Biochemist: The target is 5-hydroxyisourate hydrolase: MKKTASLLMLTTLAFAPAAFSAPAGTLSVHILDQQTGMPPSDVTVTLEKQQQDKWTPIASGKTDHDGRIKSLYPEDQDMQPGVYKVAFKTADYFHGKKLDSFFPEIPVLFTVTRTNEKLHIPLLLSQYGYSTYKGS

The starting binder is a nanobody: EVQLVESGGGLVQTGGSLRLSCTASGSTSDFILWGWYRQVPGTQYELVAGIILSVRKRYEDSVKGRFTISRDNAKNTLYLQMNSLKPEDTGMYYCAGHSDHSEPGSWGQGTQVTVSS

The two are predicted to dock like this:
Amino acid sequence: MKKTASLLMLTTLAFAPAAFSAPAGTLSVHILDQQTGMPPSDVTVTLEKQQQDKWTPIASGKTDHDGRIKSLYPEDQDMQPGVYKVAFKTADYFHGKKLDSFFPEIPVLFTVTRTNEKLHIPLLLSQYGYSTYKGS
Amino acid sequence: EVQLVESGGGLVQTGGSLRLSCTASGSTSDFILWGWYRQVPGTQYELVAGIILSVRKRYEDSVKGRFTISRDNAKNTLYLQMNSLKPEDTGMYYCAGHSDHSEPGSWGQGTQVTVSS
Repeated sequence: MKKTASLLMLTTLAFAPAAFSAPAGTLSVHILDQQTGMPPSDVTVTLEKQQQDKWTPIASGKTDHDGRIKSLYPEDQDMQPGVYKVAFKTADYFHGKKLDSFFPEIPVLFTVTRTNEKLHIPLLLSQYGYSTYKGS
Repeated sequence: EVQLVESGGGLVQTGGSLRLSCTASGSTSDFILWGWYRQVPGTQYELVAGIILSVRKRYEDSVKGRFTISRDNAKNTLYLQMNSLKPEDTGMYYCAGHSDHSEPGSWGQGTQVTVSS
């Protein structure tokens, strides 16, 4: 007989925003440390868009406990076609473990061909090599 | 979820051989890395051998030339042939499979390898 706790939550039902559902995250990334088999948390990943031979900052995030950023592109904006760069700031991760990193960072350039194309960019990471590909 | 079950560990003398098996209970087609990790007590997991993106084999330097990784798609099984075993190869060996849409990866419970001098 657990009856009265639910009643206090009803006062929030009067709030029904009509404006958005924001687009579900259009760009996600995932890092796996292939040397340990564990996902690195708190790794900074930046996103830039190429505009007239310059890189324009769009977003920055840090990986969560699963090594992911689930929505790196701002959710309230349409992701337009163009050339983009994600940069995985992985050197600090290895340096925090007192390990060397051959890479100061790992840039991945990719092309977006459709507005709000859902994209996933995985990174298989090690101190001296990496693999990436278009994820699903 | 894919479940992984290891077998083939045991006690062996220096210079001996073992073959580890890892059988998957589901599709492994999404694995971007399927491999063997080992752990010496008090240390982190270390990749011993892996198959990356279904084609590229990677070995830890200390096992190159002695260990061979392979997979049998019909049996849904990953193998690690370990030859010329040394006492420093002693540890718990884990099979792990990683896909780009799930974390943590699929990990087996481990199989003990003990190499006596």

With each chain numbered sequentially, rather than by an antibody convention, how does it sit?

Structural biologist: The structures and binding effects all come from computed models, not measurements. The binder's framework residues Tyr37, Tyr45, Leu47 and Trp107 lie along the target's Gln34 to Met38 loop. Ile32 in CDR1 and Leu53 in CDR2 rest against target Tyr133. In CDR3, His98 meets target Leu32 and Gly37, Asp100 reaches Arg68, His120, Pro122 and Tyr133, and Glu103 hydrogen-bonds to His30.

Biochemist: What do the binder replacements Ser54Gln, His98Arg and Glu103Pro do together?

Structural biologist: They give a better predicted binder, which becomes the template for further changes. Arg98 still lies against target Leu32 and adds a hydrogen bond to the Gly37 backbone. Pro103 keeps contact with target Asp66 but gives up His30 and Pro39, while position 54 has no stable contact either way. Arginine's reach may help, but its effect is not isolated here.

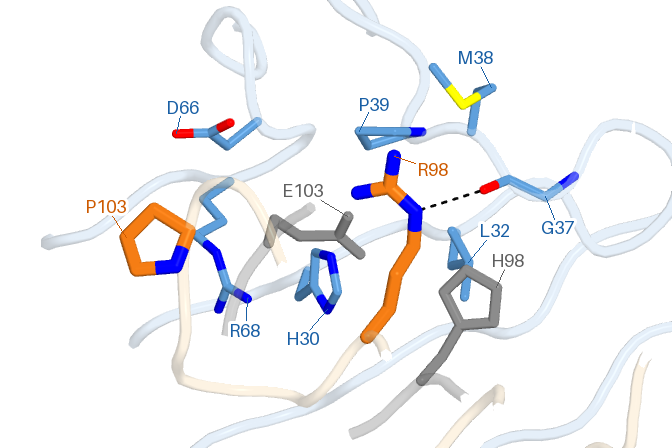
Glu103Pro and His98Arg near target His30, Leu32, Gly37 and Asp66, with old side chains gray, new ones orange and target residues blue. Throughout, dashed lines are the polar contacts of just the one model drawn; some don't hold up in repeat predictions, and the text doesn't count them.

Biochemist: How about Leu53Trp, Arg56Leu and His101Asp?

Structural biologist: That is predicted to weaken binding greatly. In the template, Leu53 sits against target Leu124 and Tyr133, Arg56 hydrogen-bonds to Gln34 and Ser131, and His101 grazes Arg68. The variant cannot be placed reliably, so crowding by tryptophan and loss of arginine's bonds are only possible explanations.

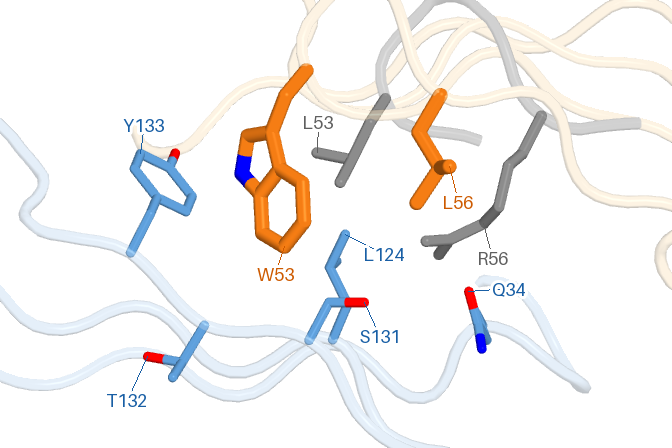
Leu53Trp and Arg56Leu beside target Gln34, Leu124, Ser131 and Tyr133.

Biochemist: And Leu33Gly, Ile52Arg and Leu53Asp?

Structural biologist: This is a far poorer predicted binder, with no dependable pose. The template's Leu33 contacts target Leu32, its Ile52 meets Gln34, and its Leu53 covers Leu124 and Tyr133. Removing one hydrophobic side chain and charging the others probably undermines that packing.

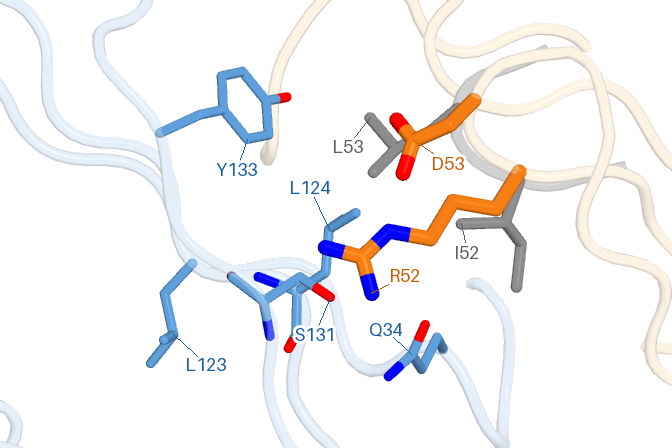
Ile52Arg and Leu53Asp laid onto the template's pose, near target Gln34, Leu124 and Tyr133.

Biochemist: What comes of Arg58Asn with Ser99Glu?

Structural biologist: The pair is predicted to be neutral, so the template stays. Asn58 preserves the hydrogen bond to the backbone of target Gln34, though not arginine's packing against Gln34 and Gln35. Glu99, like serine, only brushes target His30 and Arg68. New contacts from binder His101 to target His120 and Ser136 may compensate.

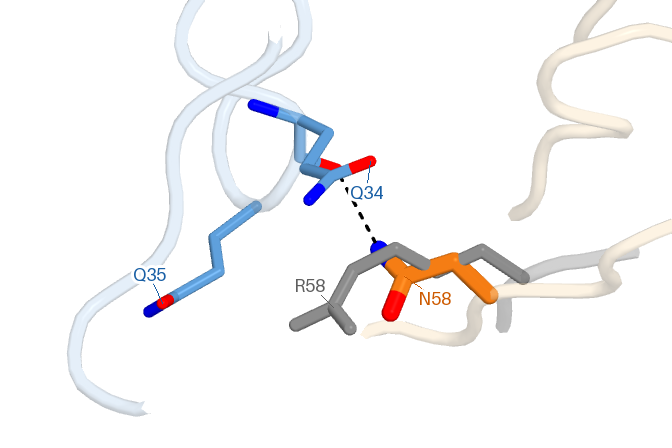
Arg58Asn beside target Gln34 and Gln35.

Biochemist: What about Ile52Thr alone?

Structural biologist: It is expected to reduce affinity sharply. Ile52 leans on target Gln34, and with threonine no convincing pose emerges. Both side chains are beta-branched, but threonine is smaller and polar, suggesting that this position needs nonpolar bulk.

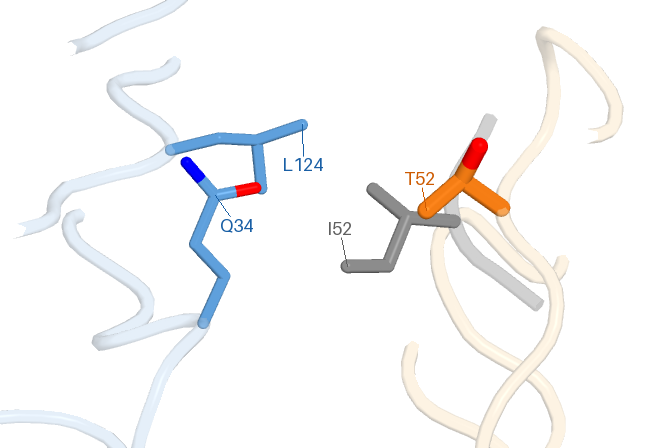
Ile52Thr laid onto the template's pose, near target Gln34 and Leu124.

Biochemist: How do Ile32Val, Leu33Thr and Pro104Lys fare?

Structural biologist: They are predicted to be deleterious. Binder residues 32 and 33 leave target Leu32 for Tyr133 and Leu124, respectively. Lys104 forms a salt bridge with target Asp66, which proline scarcely reaches, but binder Tyr37 loses its hydrogen bond to the Gly37 backbone. The rearrangement may cost more than the new charge pair returns.

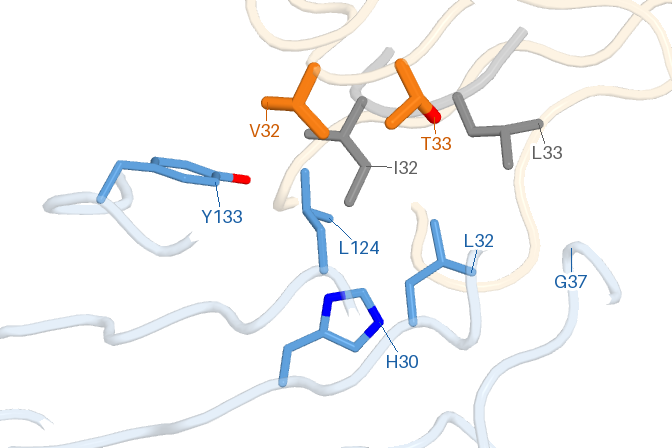
Ile32Val and Leu33Thr near target Leu32, Leu124 and Tyr133.

Biochemist: What does Arg56Met do?

Structural biologist: It is expected to hurt. Arginine hydrogen-bonds to target Gln34 and Ser131, whereas methionine finds no lasting contact. A long, flexible side chain apparently is not enough without a hydrogen-bonding tip.

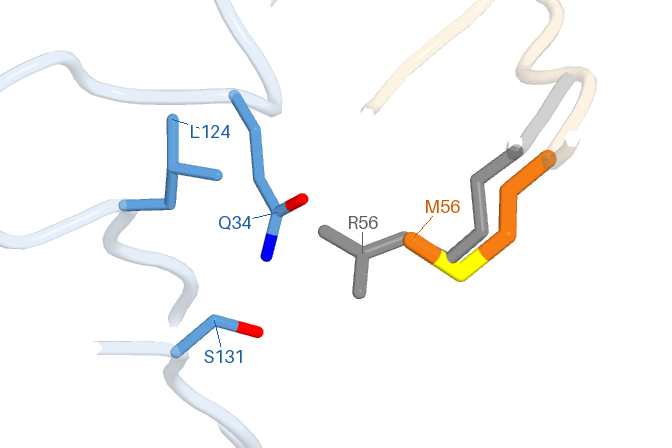
Arg56Met near target Gln34, Leu124 and Ser131.

Biochemist: And Leu53Met, Arg56Lys and Ser102Arg?

Structural biologist: The variant is a much poorer predicted binder. Its pose is uncertain, so the new contacts are unknown. Methionine and lysine may fail to reproduce leucine's fit on target Leu124 and Tyr133 and arginine's bonds to Gln34 and Ser131. Arg102 also puts positive charge where serine skims target Arg68.

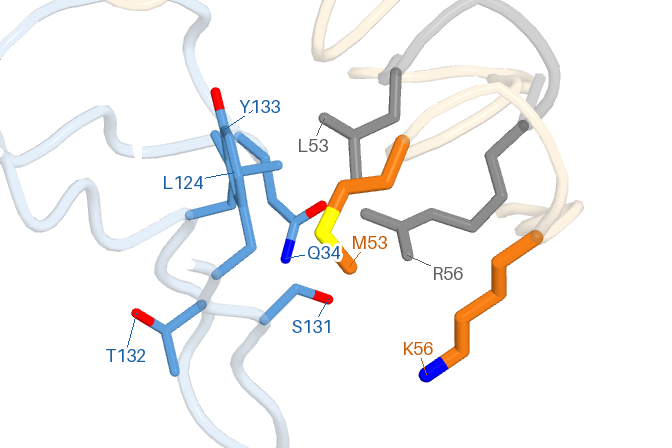
Leu53Met and Arg56Lys beside target Gln34, Leu124, Ser131 and Tyr133.

Biochemist: What happens with Pro104Gly?

Structural biologist: It is predicted to strengthen binding, and this variant becomes the template. Proline hardly meets target Asp66, but glycine hydrogen-bonds to it through the binder's backbone, although neighbouring Pro103 loses its own Asp66 contact. Glycine offers flexibility and a backbone NH that proline lacks, either of which could allow the bond.

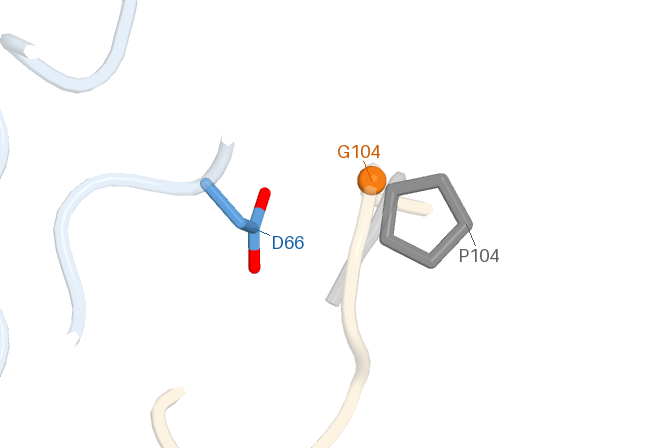
Pro104Gly beside target Asp66.

Biochemist: How does Arg58His compare?

Structural biologist: Predicted binding is about unchanged, and the template keeps arginine. Histidine gives up the hydrogen bonds to the target backbone at Gln34 and Gln35 and only grazes those residues, so these bonds seem to add little overall.

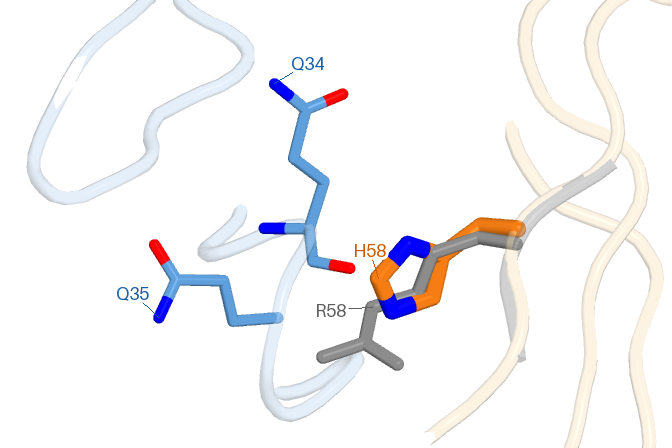
Arg58His beside target Gln34 and Gln35.

Biochemist: And Leu53Arg?

Structural biologist: It is predicted to be strongly deleterious. Arginine still lies against target Leu124 and Tyr133, so the local contacts alone do not explain it. Placing a charge on that hydrophobic patch is probably costly. Farther away, binder Ser99 and Asp100 lose their backbone hydrogen bonds to target Arg68, while His101 gains one.

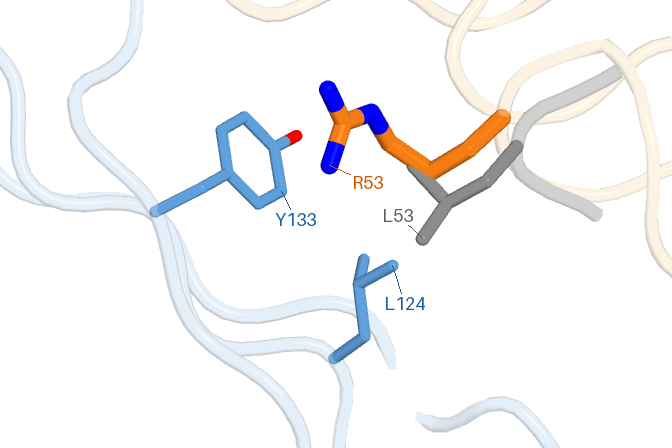
Leu53Arg beside target Leu124 and Tyr133.

Biochemist: What about Arg98Glu, Ser99Asn and Asp100Asn?

Structural biologist: They are expected to reduce affinity greatly, and no reliable pose is found. In the template, Arg98 bonds to target Gly37, the backbones of Ser99 and Asp100 engage Arg68, and Asp100 also bonds to Tyr133. Reversing one charge and removing another may unsettle this network, though no single replacement can be blamed.

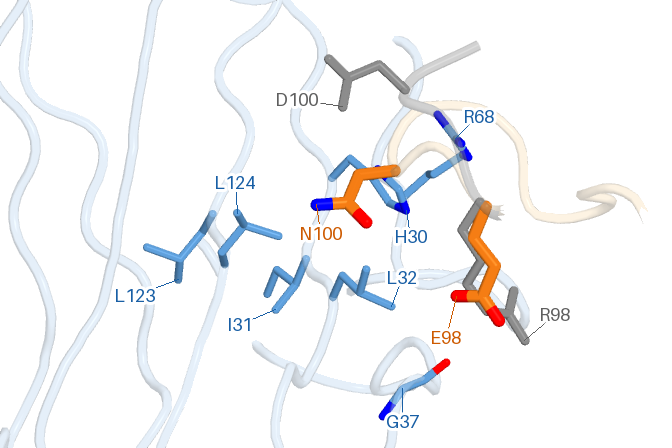
Asp100Asn and Arg98Glu laid onto the template's pose, near target Leu32, Gly37 and Arg68.

Biochemist: What does Arg98Ser do by itself?

Structural biologist: It is predicted to weaken binding. Serine scarcely reaches target Leu32 and loses the bond to the Gly37 backbone. The pose shifts, with binder Tyr37 moving its hydrogen bond from target Gly37 to Gln34. This suggests that arginine helps position the binder along the loop.

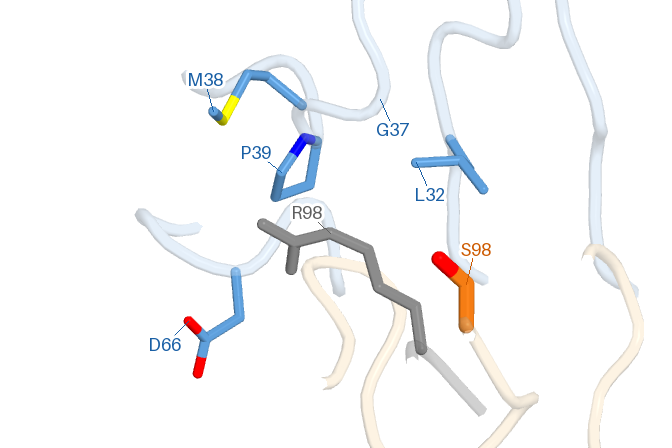
Arg98Ser near target Leu32, Gly37 and Met38.

Biochemist: How about Ile32Val with Ser102Val?

Structural biologist: The pair is predicted to be beneficial and is carried into the template. Binder Val32 trades isoleucine's packing on target Leu32 for glancing contact with Leu32, Leu124 and Tyr133. Val102 only brushes target Arg68, where serine brushes both Asp66 and Arg68. These contacts do not explain the gain.

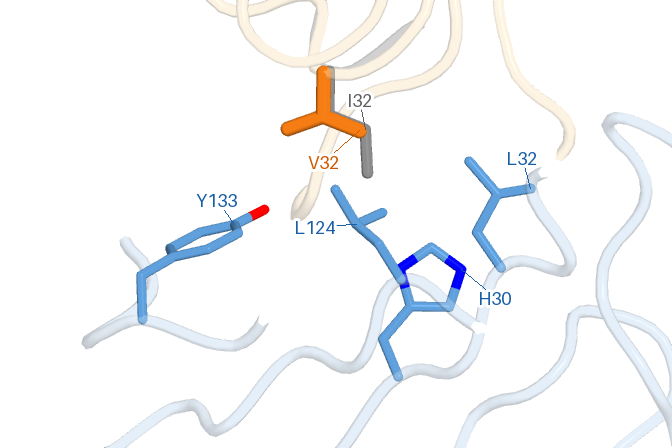
Ile32Val near target Leu32, Leu124 and Tyr133.

Biochemist: And Val32Ile with Arg98Tyr?

Structural biologist: That makes a poorer predicted binder. Binder Ile32 regains target Leu32, and Tyr98 lies against Leu32 and Pro39, but the bond to Gly37 disappears. Binder Ile52 and Asp100 also lose contact with target Gln34 and Pro122, respectively. A cost from losing arginine's bond would agree with Arg98Ser, although restoring isoleucine may contribute.

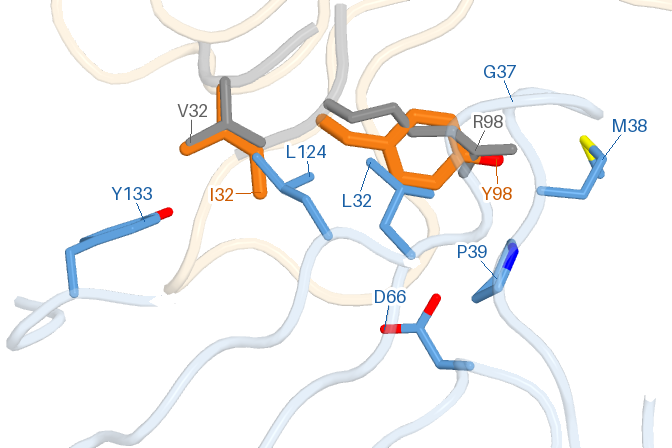
Arg98Tyr and Val32Ile near target Leu32, Gly37 and Pro39.

Biochemist: What comes of Arg58Ile with Asp100Thr?

Structural biologist: They are expected to hurt badly. Thr100 keeps its backbone bond to target Arg68 and its contact with Pro122, but loses His120 and Tyr133. Ile58 merely grazes target Gln34 instead of bonding to it, and binder Ile52 loses its packing there. Since position 58 tolerates asparagine and histidine, Asp100Thr is the likelier cause, but it is not tested alone.

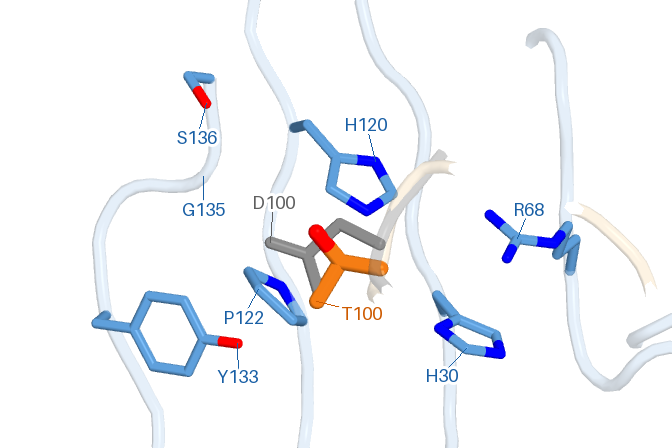
Asp100Thr near target Arg68, His120, Pro122 and Tyr133.

Biochemist: Where does that leave the design?

Structural biologist: The best overall is a far better predicted binder than the start, with a confidently modelled interface. It carries Ile32Val, Ser54Gln, His98Arg, Ser102Val, Glu103Pro and Pro104Gly: EVQLVESGGGLVQTGGSLRLSCTASGSTSDFVLWGWYRQVPGTQYELVAGIILQVRKRYEDSVKGRFTISRDNAKNTLYLQMNSLKPEDTGMYYCAGRSDHVPGGSWGQGTQVTVSS

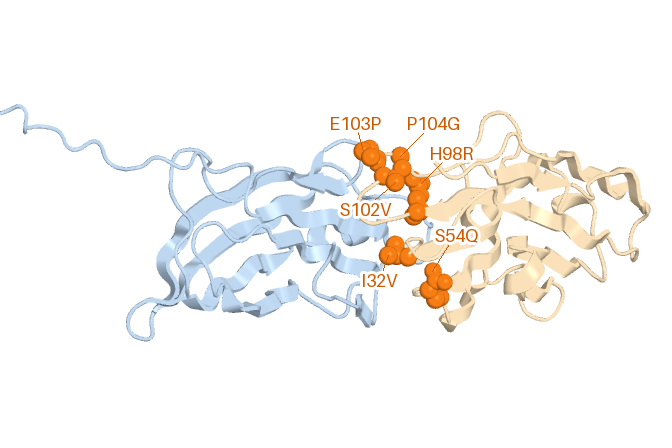
The whole final complex, with the target pale blue, the binder pale orange and side chains that differ from the start as orange spheres.

Biochemist: So what does this target want from a binder?

Structural biologist: The predictions favor hydrophobic packing bordered by hydrogen bonds. Binder Leu33 meets target Leu32, Leu53 covers Leu124, and Ile52 rests on Gln34, while framework Tyr37, Leu47 and Trp107 hold the loop around target Gly37. The favored polar groups are Arg56 for target Gln34, Arg98 for the Gly37 backbone, and probably Asp100 for Tyr133. The CDR3 backbone takes part too, meeting target Arg68 at positions 99 and 100, and Asp66 through glycine at 104. Binder position 58 is more forgiving.

The predictions argue against a small polar residue at binder position 52, a charge at 53, and giving up arginine at 56 or 98. An added salt bridge or a similar-looking side chain is no assurance of better predicted binding when the surrounding fit changes.